Target, bacterial small ribosomal subunit protein bS16: MSVRIRLTKVGKKHQVSFRIVAQDAKSKRDGKFLENLGFYNPHAKPELKIKDDRMNFWILRGAKPTEAVTKLLSELNDKRRTTNAKPEEKSSIRP

Starting nanobody (VHH): QVQLQESGGGLVQAGDSLRLSCAASGRTSIILQTGWFRQAPGKEREFVAGINFVIDSTHYADFVKGRFTISRDNVKNTVYLQMNSLKPEDTAVYYCAARNRFLLDFLEENMNYWGQGTQVTVSS

A model of the two together, with the target as the first chain:
Amino acid sequence: MSVRIRLTKVGKKHQVSFRIVAQDAKSKRDGKFLENLGFYNPHAKPELKIKDDRMNFWILRGAKPTEAVTKLLSELNDKRRTTNAKPEEKSSIRP
Amino acid sequence: QVQLQESGGGLVQAGDSLRLSCAASGRTSIILQTGWFRQAPGKEREFVAGINFVIDSTHYADFVKGRFTISRDNVKNTVYLQMNSLKPEDTAVYYCAARNRFLLDFLEENMNYWGQGTQVTVSS
Repeated sequence: MSVRIRLTKVGKKHQVSFRIVAQDAKSKRDGKFLENLGFYNPHAKPELKIKDDRMNFWILRGAKPTEAVTKLLSELNDKRRTTNAKPEEKSSIRP
Repeated sequence: QVQLQESGGGLVQAGDSLRLSCAASGRTSIILQTGWFRQAPGKEREFVAGINFVIDSTHYADFVKGRFTISRDNVKNTVYLQMNSLKPEDTAVYYCAARNRFLLDFLEENMNYWGQGTQVTVSS
């Protein structure tokens, strides 16, 4: 079984948000998934929440993030990368 | 367990280049992220550059300003820091650190394994 870490859409038109899920690579994007790993709300106050222990579980078992997930995670990693950065660039996200 | 060994430090003149190496041994398959940190005399240790193996991304402190490049060689289990256009203020002990969890930061308190450090000295 090949597992991907994907975004799936939730919510109504004009208020779309996303689940981040572990999903069998053969499943349709918005179909059945194995586990909910977090969510992303892209609205005026964007919010990204990750279930760290569950994400780690799947990553260590070879689950591969999609390009869309990778982009989100890379941007978040860059935003909160260090406590030593210039004052304007501090990590603000808490699990 | 994982062991990290830095090498490639030394004494150079301003404008020179150095390449630091961080060789990992032991259970290297559990390493998900590697970062470089540095500590100058009388200062706090600070993040320099990091690589997240899971999302294949690289990240740099603002003071790097394109002068340094982090890269990896999976076959050799080695991460490199190419440092160009070195300045006297880059003088520090450089540490390699690695993590066995997927986290979206390079906070030093979240690092699991540390090397012993390699001295880089840049004279004017």

The site is a largely helical face of the target, where hydrophobic Met55, Ile59, Leu60 and Leu73 lie among polar and charged residues such as Asp53, Asn56, Asn77 and Arg81. The starting nanobody meets it with all three CDRs and some framework. Numbering is sequential along each chain and follows no antibody scheme. All structures and binding outcomes here are predictions, with no experimental measurements behind them.

The starting sequence is the first working design. The first mutant combines R99G and N110Y in CDR3, where neither old residue has a steady target contact. For this pair, the model expects binding to fall. Neither new residue makes a lasting contact, and binder Asn52 loses its hydrogen bond to target Asn77, although binder Asn100 gains a backbone bond to target Asn56. The effects of the two mutations cannot be separated here.

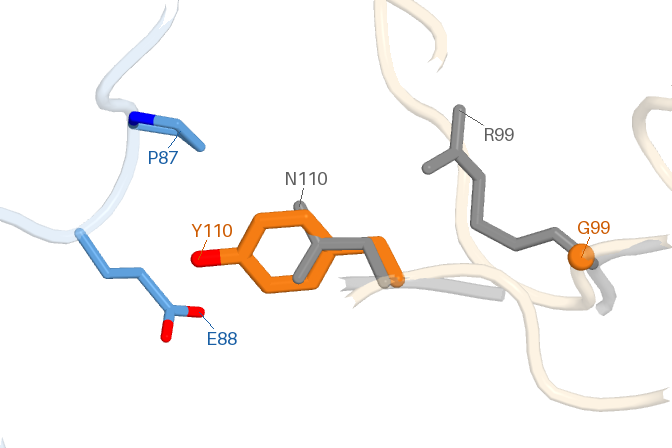
R99G and N110Y near target Pro87 and Glu88, with the old binder laid onto the new pose, old side chains gray, new ones orange and target residues blue. Dashes in these pictures mark polar contacts in a single prediction; the text follows the consensus of the predictions, so the two can differ.

L104W replaces a CDR3 leucine that rests against target Leu73, Leu76 and Asn77. This is probably a better binder, by prediction, and it becomes the working design. The pose shifts: Trp104 lies against target Asn77 and bonds to it through the backbone, while binder Asn100 and Phe102 make new contacts with target Asn56. The benefit may come from reseating the loop as much as from the larger ring.

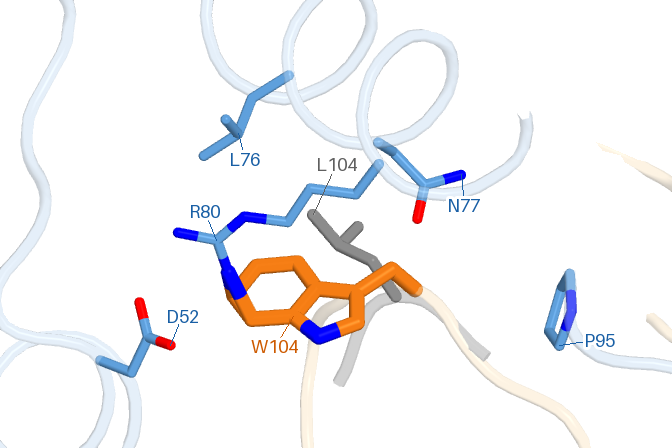
L104W among target Asp52, Leu76, Asn77 and Arg80, with the old binder laid onto the new pose.

N100T changes the CDR3 residue that now has a backbone hydrogen bond to target Asn56. On this prediction, binding would be about the same, so Asn100 stays. Threonine keeps the bond despite a shift in pose, as is plausible for a main-chain contact.

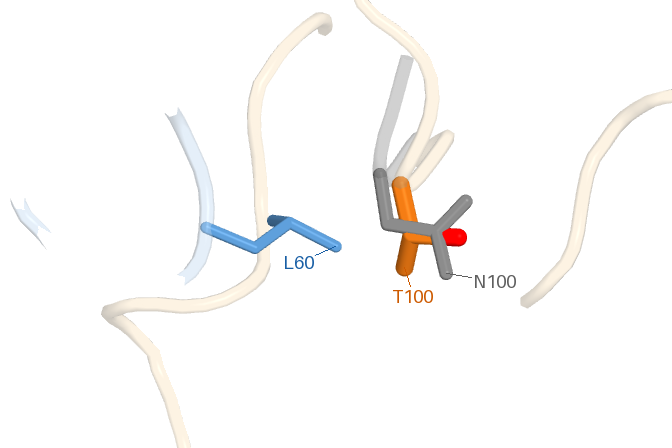
N100T beside target Leu60.

F106Y adds a hydroxyl to a CDR3 ring with no steady contact in the current pose. With it in the sequence, predicted affinity is essentially unchanged, and the mutation is set aside. Tyr106 finds no partner either, and a new hydrogen bond from binder His59 to target Arg81 brings no evident advantage.

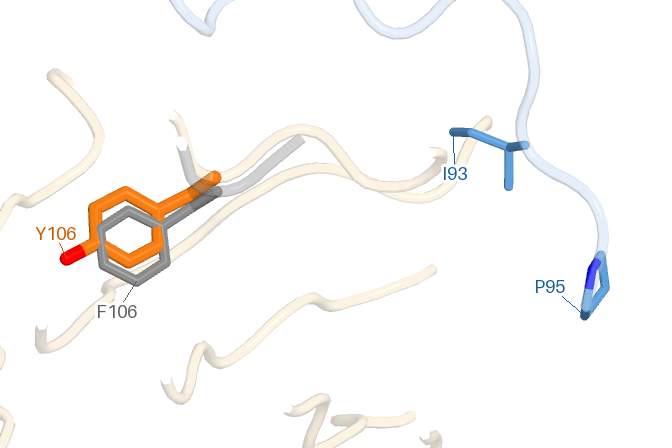
F106Y near target Ile93 and Pro95.

L103R puts a charge in place of a CDR3 leucine that only grazes target Leu76, Asn77 and Arg80. The model expects binding to fall sharply, and Leu103 is retained. The mutant cannot be placed with confidence. A long cation may fit poorly beside the target's leucine and arginine, though the light original contacts hardly explain so large a loss.

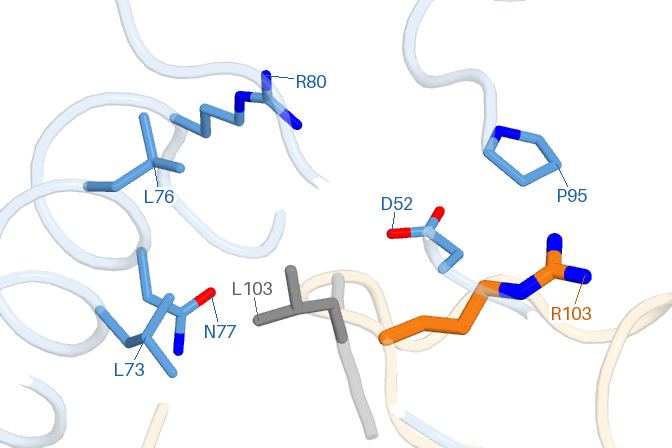
L103R near target Asp52, Leu73, Leu76, Asn77 and Arg80.

F106Y and N110Y are next combined, at CDR3 positions that both lack steady contacts. The prediction marks this as a much better binder, and both mutations enter the working design. The pose shifts and Tyr110 settles against target Pro87, a favorable pairing of an aromatic ring with proline. Binder Trp104 trades its packing on target Asn77 for Ala85 and a hydrogen bond to Asp52. F106Y alone was neutral, which points toward Tyr110, but the two may depend on each other.

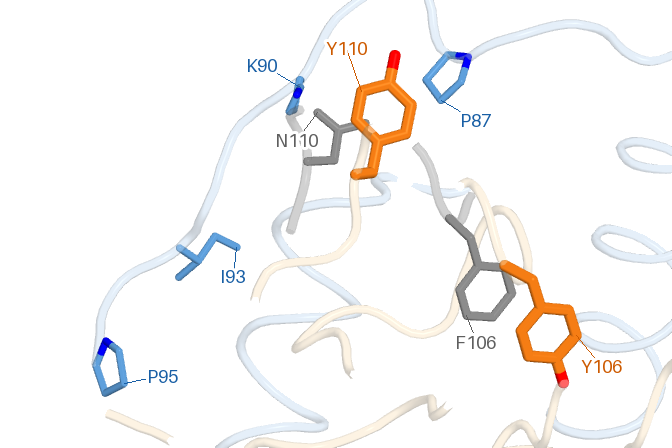
F106Y and N110Y with target Pro87, Lys90, Ile93 and Pro95.

F102S removes a CDR3 ring that covers target Met55, Ile59 and Leu73, at a residue that also makes backbone hydrogen bonds to target Asn56 and Asn77. On this prediction, binding would be far weaker, so Phe102 stays. No reliable pose emerges, probably because a small polar side chain leaves the hydrophobic patch uncovered.

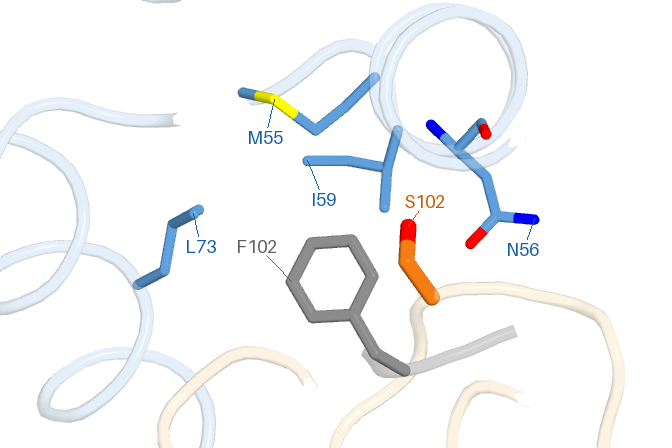
F102S laid onto the earlier design's pose, facing target Met55, Asn56, Ile59 and Leu73.

I30A shortens a CDR1 residue that just brushes target Leu60. Once alanine is in place, predicted affinity is lower, and the mutation is dropped. Ala30 brushes the same leucine, so the contacts offer no explanation; isoleucine may help shape the loop.

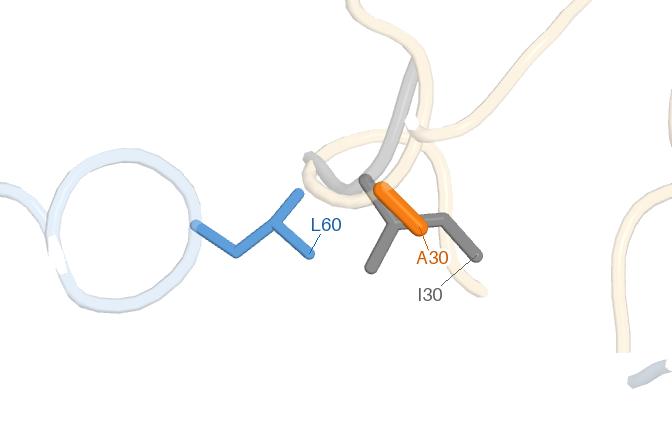
I30A beside target Leu60.

L32M alters the CDR1 leucine lying against target Ile59 and Leu60. For this mutation, the model expects a steep fall in binding, and Leu32 remains. Methionine reaches the same residues, but binder Asn100 loses its bond to target Asn56, and binder Asp105 loses its hydrogen bond and packing with target Asn77. Leucine's branched shape may help seat the neighboring CDR3 in a way that flexible methionine does not.

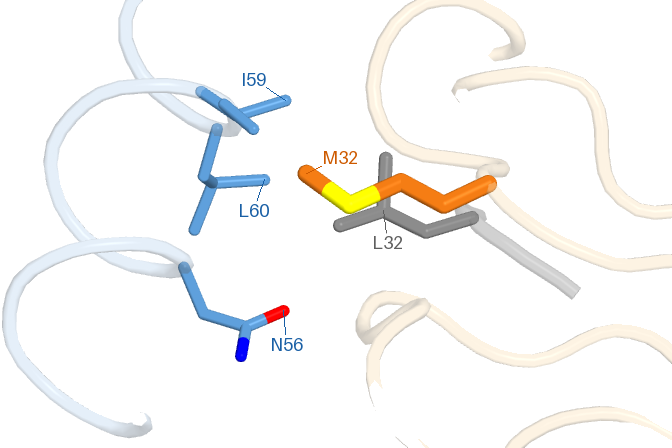
L32M with target Asn56, Ile59 and Leu60.

V54S makes a polar residue of the CDR2 valine that leans on target Ile59. This is predicted to be a much poorer binder and is not kept. The model finds no dependable pose, suggesting that this small hydrophobic contact matters and a hydroxyl is a poor substitute.

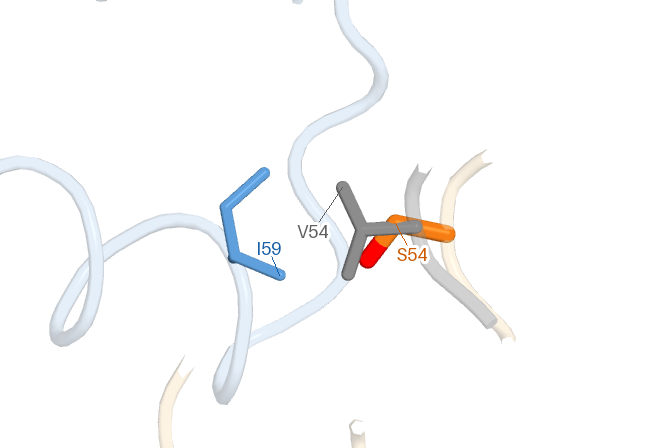
V54S laid onto the earlier design's pose, beside target Ile59.

R99G now comes alone, removing a CDR3 arginine that still has no steady target contact. On this prediction, binding would be stronger, and the mutant becomes the working design. Gly99 makes no contact itself, but binder Leu103 gains packing on target Leu73 and a backbone bond to Arg80. This comes despite a lost salt bridge from binder Glu109 to target Lys86, and binder Asp105 moving near the like-charged target Asp78. Glycine may let the loop settle differently. Since the same mutation was in the weaker first mutant, context appears to matter.

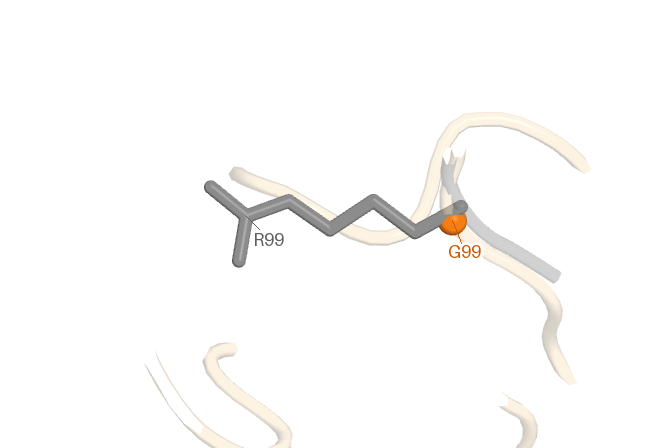
R99G, with no target residue close enough to be drawn.

H59Y and F102I arrive together. In CDR2, His59 lies against target Arg81 and hydrogen-bonds to it; in CDR3, Phe102 spans target Met55, Asn56, Ile59 and Leu73. With both mutations in the sequence, predicted affinity is lower, and neither is kept. Tyr59 still touches target Arg81 but loses the bond. Ile102 keeps the backbone bonds but packs only against target Ile59. Either loss could be responsible.

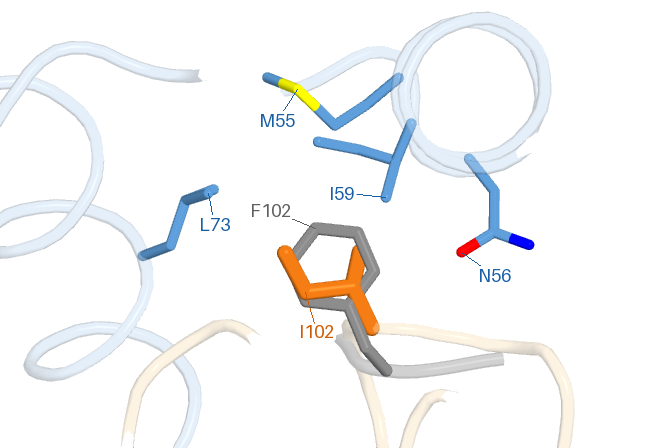
F102I with target Met55, Asn56, Ile59 and Leu73.

R101S and W104F both fall in CDR3. Arg101 forms a salt bridge with target Asp53 and rests on Asn56, while Trp104 bonds to target Asp52 and lies along Arg80, Ala85, Lys86 and Pro87. For this pair, the model expects binding to hold, and the working design stands. Ser101 scarcely reaches target Asn56, and Phe104 retains only target Arg80. The lost contacts may be dispensable, perhaps because exposed polar bonds compete with water, or the mutations may offset each other.

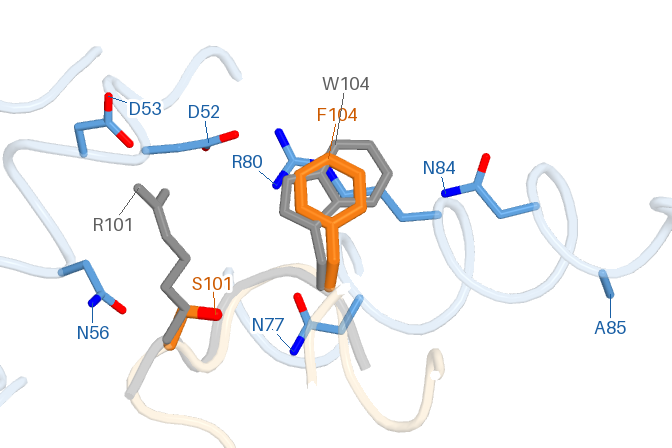
R101S and W104F near target Asp52, Asp53, Asn56, Arg80 and Ala85.

L32A and F102I shrink the CDR1 leucine on target Ile59 and Leu60 and the CDR3 ring over the adjoining patch. The prediction indicates a worse binder, so both original residues stay. Ala32 has no steady contact, and Ile102 again keeps its backbone bonds while packing only on target Ile59. Reduced hydrophobic coverage is a likely cause, though neither mutation is isolated. The penalty is smaller than for L32M in an earlier background, so contact area alone seems not to explain position 32.

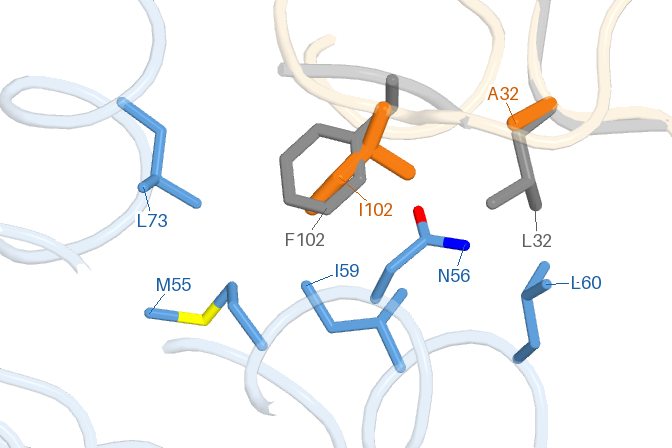
L32A and F102I facing target Met55, Asn56, Ile59, Leu60 and Leu73.

I55S replaces the CDR2 isoleucine that sits against target Thr70, Ser74 and Asn77. On this prediction, binding would be weaker, and Ile55 is retained. Serine only skims target Thr70 and Ser74, and binder Leu103 loses its backbone bond to target Arg80. Even this fairly polar stretch of helix seems to reward nonpolar bulk.

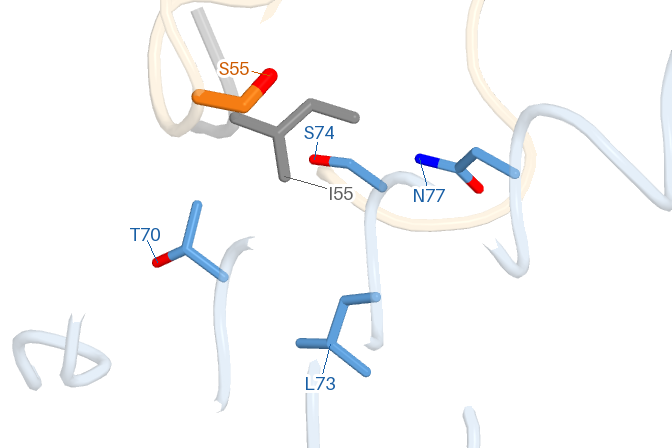
I55S with target Thr70, Leu73, Ser74 and Asn77.

L103T changes the CDR3 leucine now nestled against target Asp52, Met55 and Leu73, with a backbone bond to target Arg80. Once threonine is in the sequence, predicted affinity is far lower, and the mutation is rejected. As with arginine, no trustworthy pose is found. Both the longer charged side chain and the shorter polar one fare badly, suggesting a need for leucine's size and hydrophobicity.

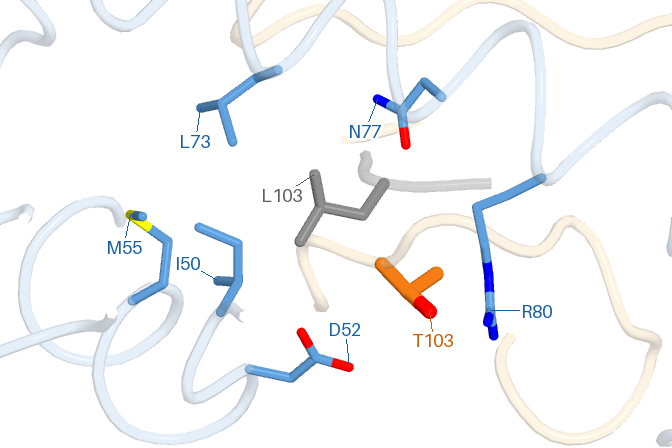
L103T among target Ile50, Asp52, Met55, Leu73, Asn77 and Arg80.

The best design overall carries R99G, L104W, F106Y and N110Y, all in CDR3. It has a confidently modelled interface and is predicted to bind far better than the start.

Final sequence: QVQLQESGGGLVQAGDSLRLSCAASGRTSIILQTGWFRQAPGKEREFVAGINFVIDSTHYADFVKGRFTISRDNVKNTVYLQMNSLKPEDTAVYYCAAGNRFLWDYLEEYMNYWGQGTQVTVSS

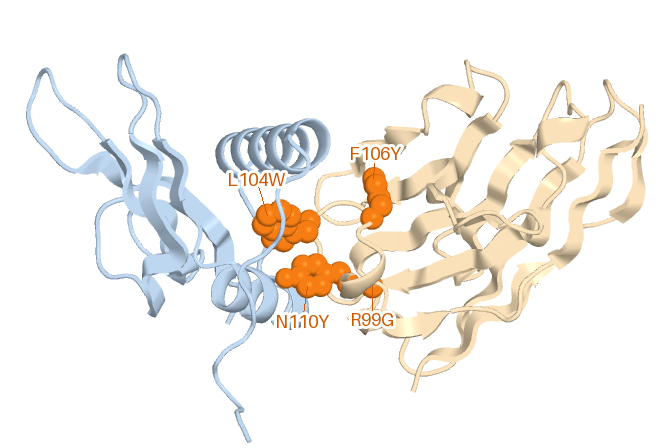
The whole final complex, with the target pale blue, the binder pale orange and side chains that differ from the start as orange spheres.

The predictions favor a binder that covers the target's Met55, Ile59, Leu60 and Leu73 with well-fitted nonpolar side chains. On the binder, that means phenylalanine at 102, leucine at 103 and 32, and valine at 54, with isoleucine at 55 along the target's Thr70 to Asn77 helix and isoleucine retained at 30. Backbone hydrogen bonds from CDR3 to target Asn56, Asn77 and Arg80 accompany this packing, and binder His59 and Asp105 engage target Arg81.

Around that core, the predictions favor an aromatic residue at binder position 104 and the tyrosine pair at 106 and 110, the latter resting on target Pro87, with glycine at 99 in that setting. Binder position 100 tolerates threonine, and the salt bridge from 101 to target Asp53 may be optional. The changes to avoid are small polar residues at binder positions 54, 55, 102 and 103, arginine at 103, and methionine at 32, however conservative that swap looks.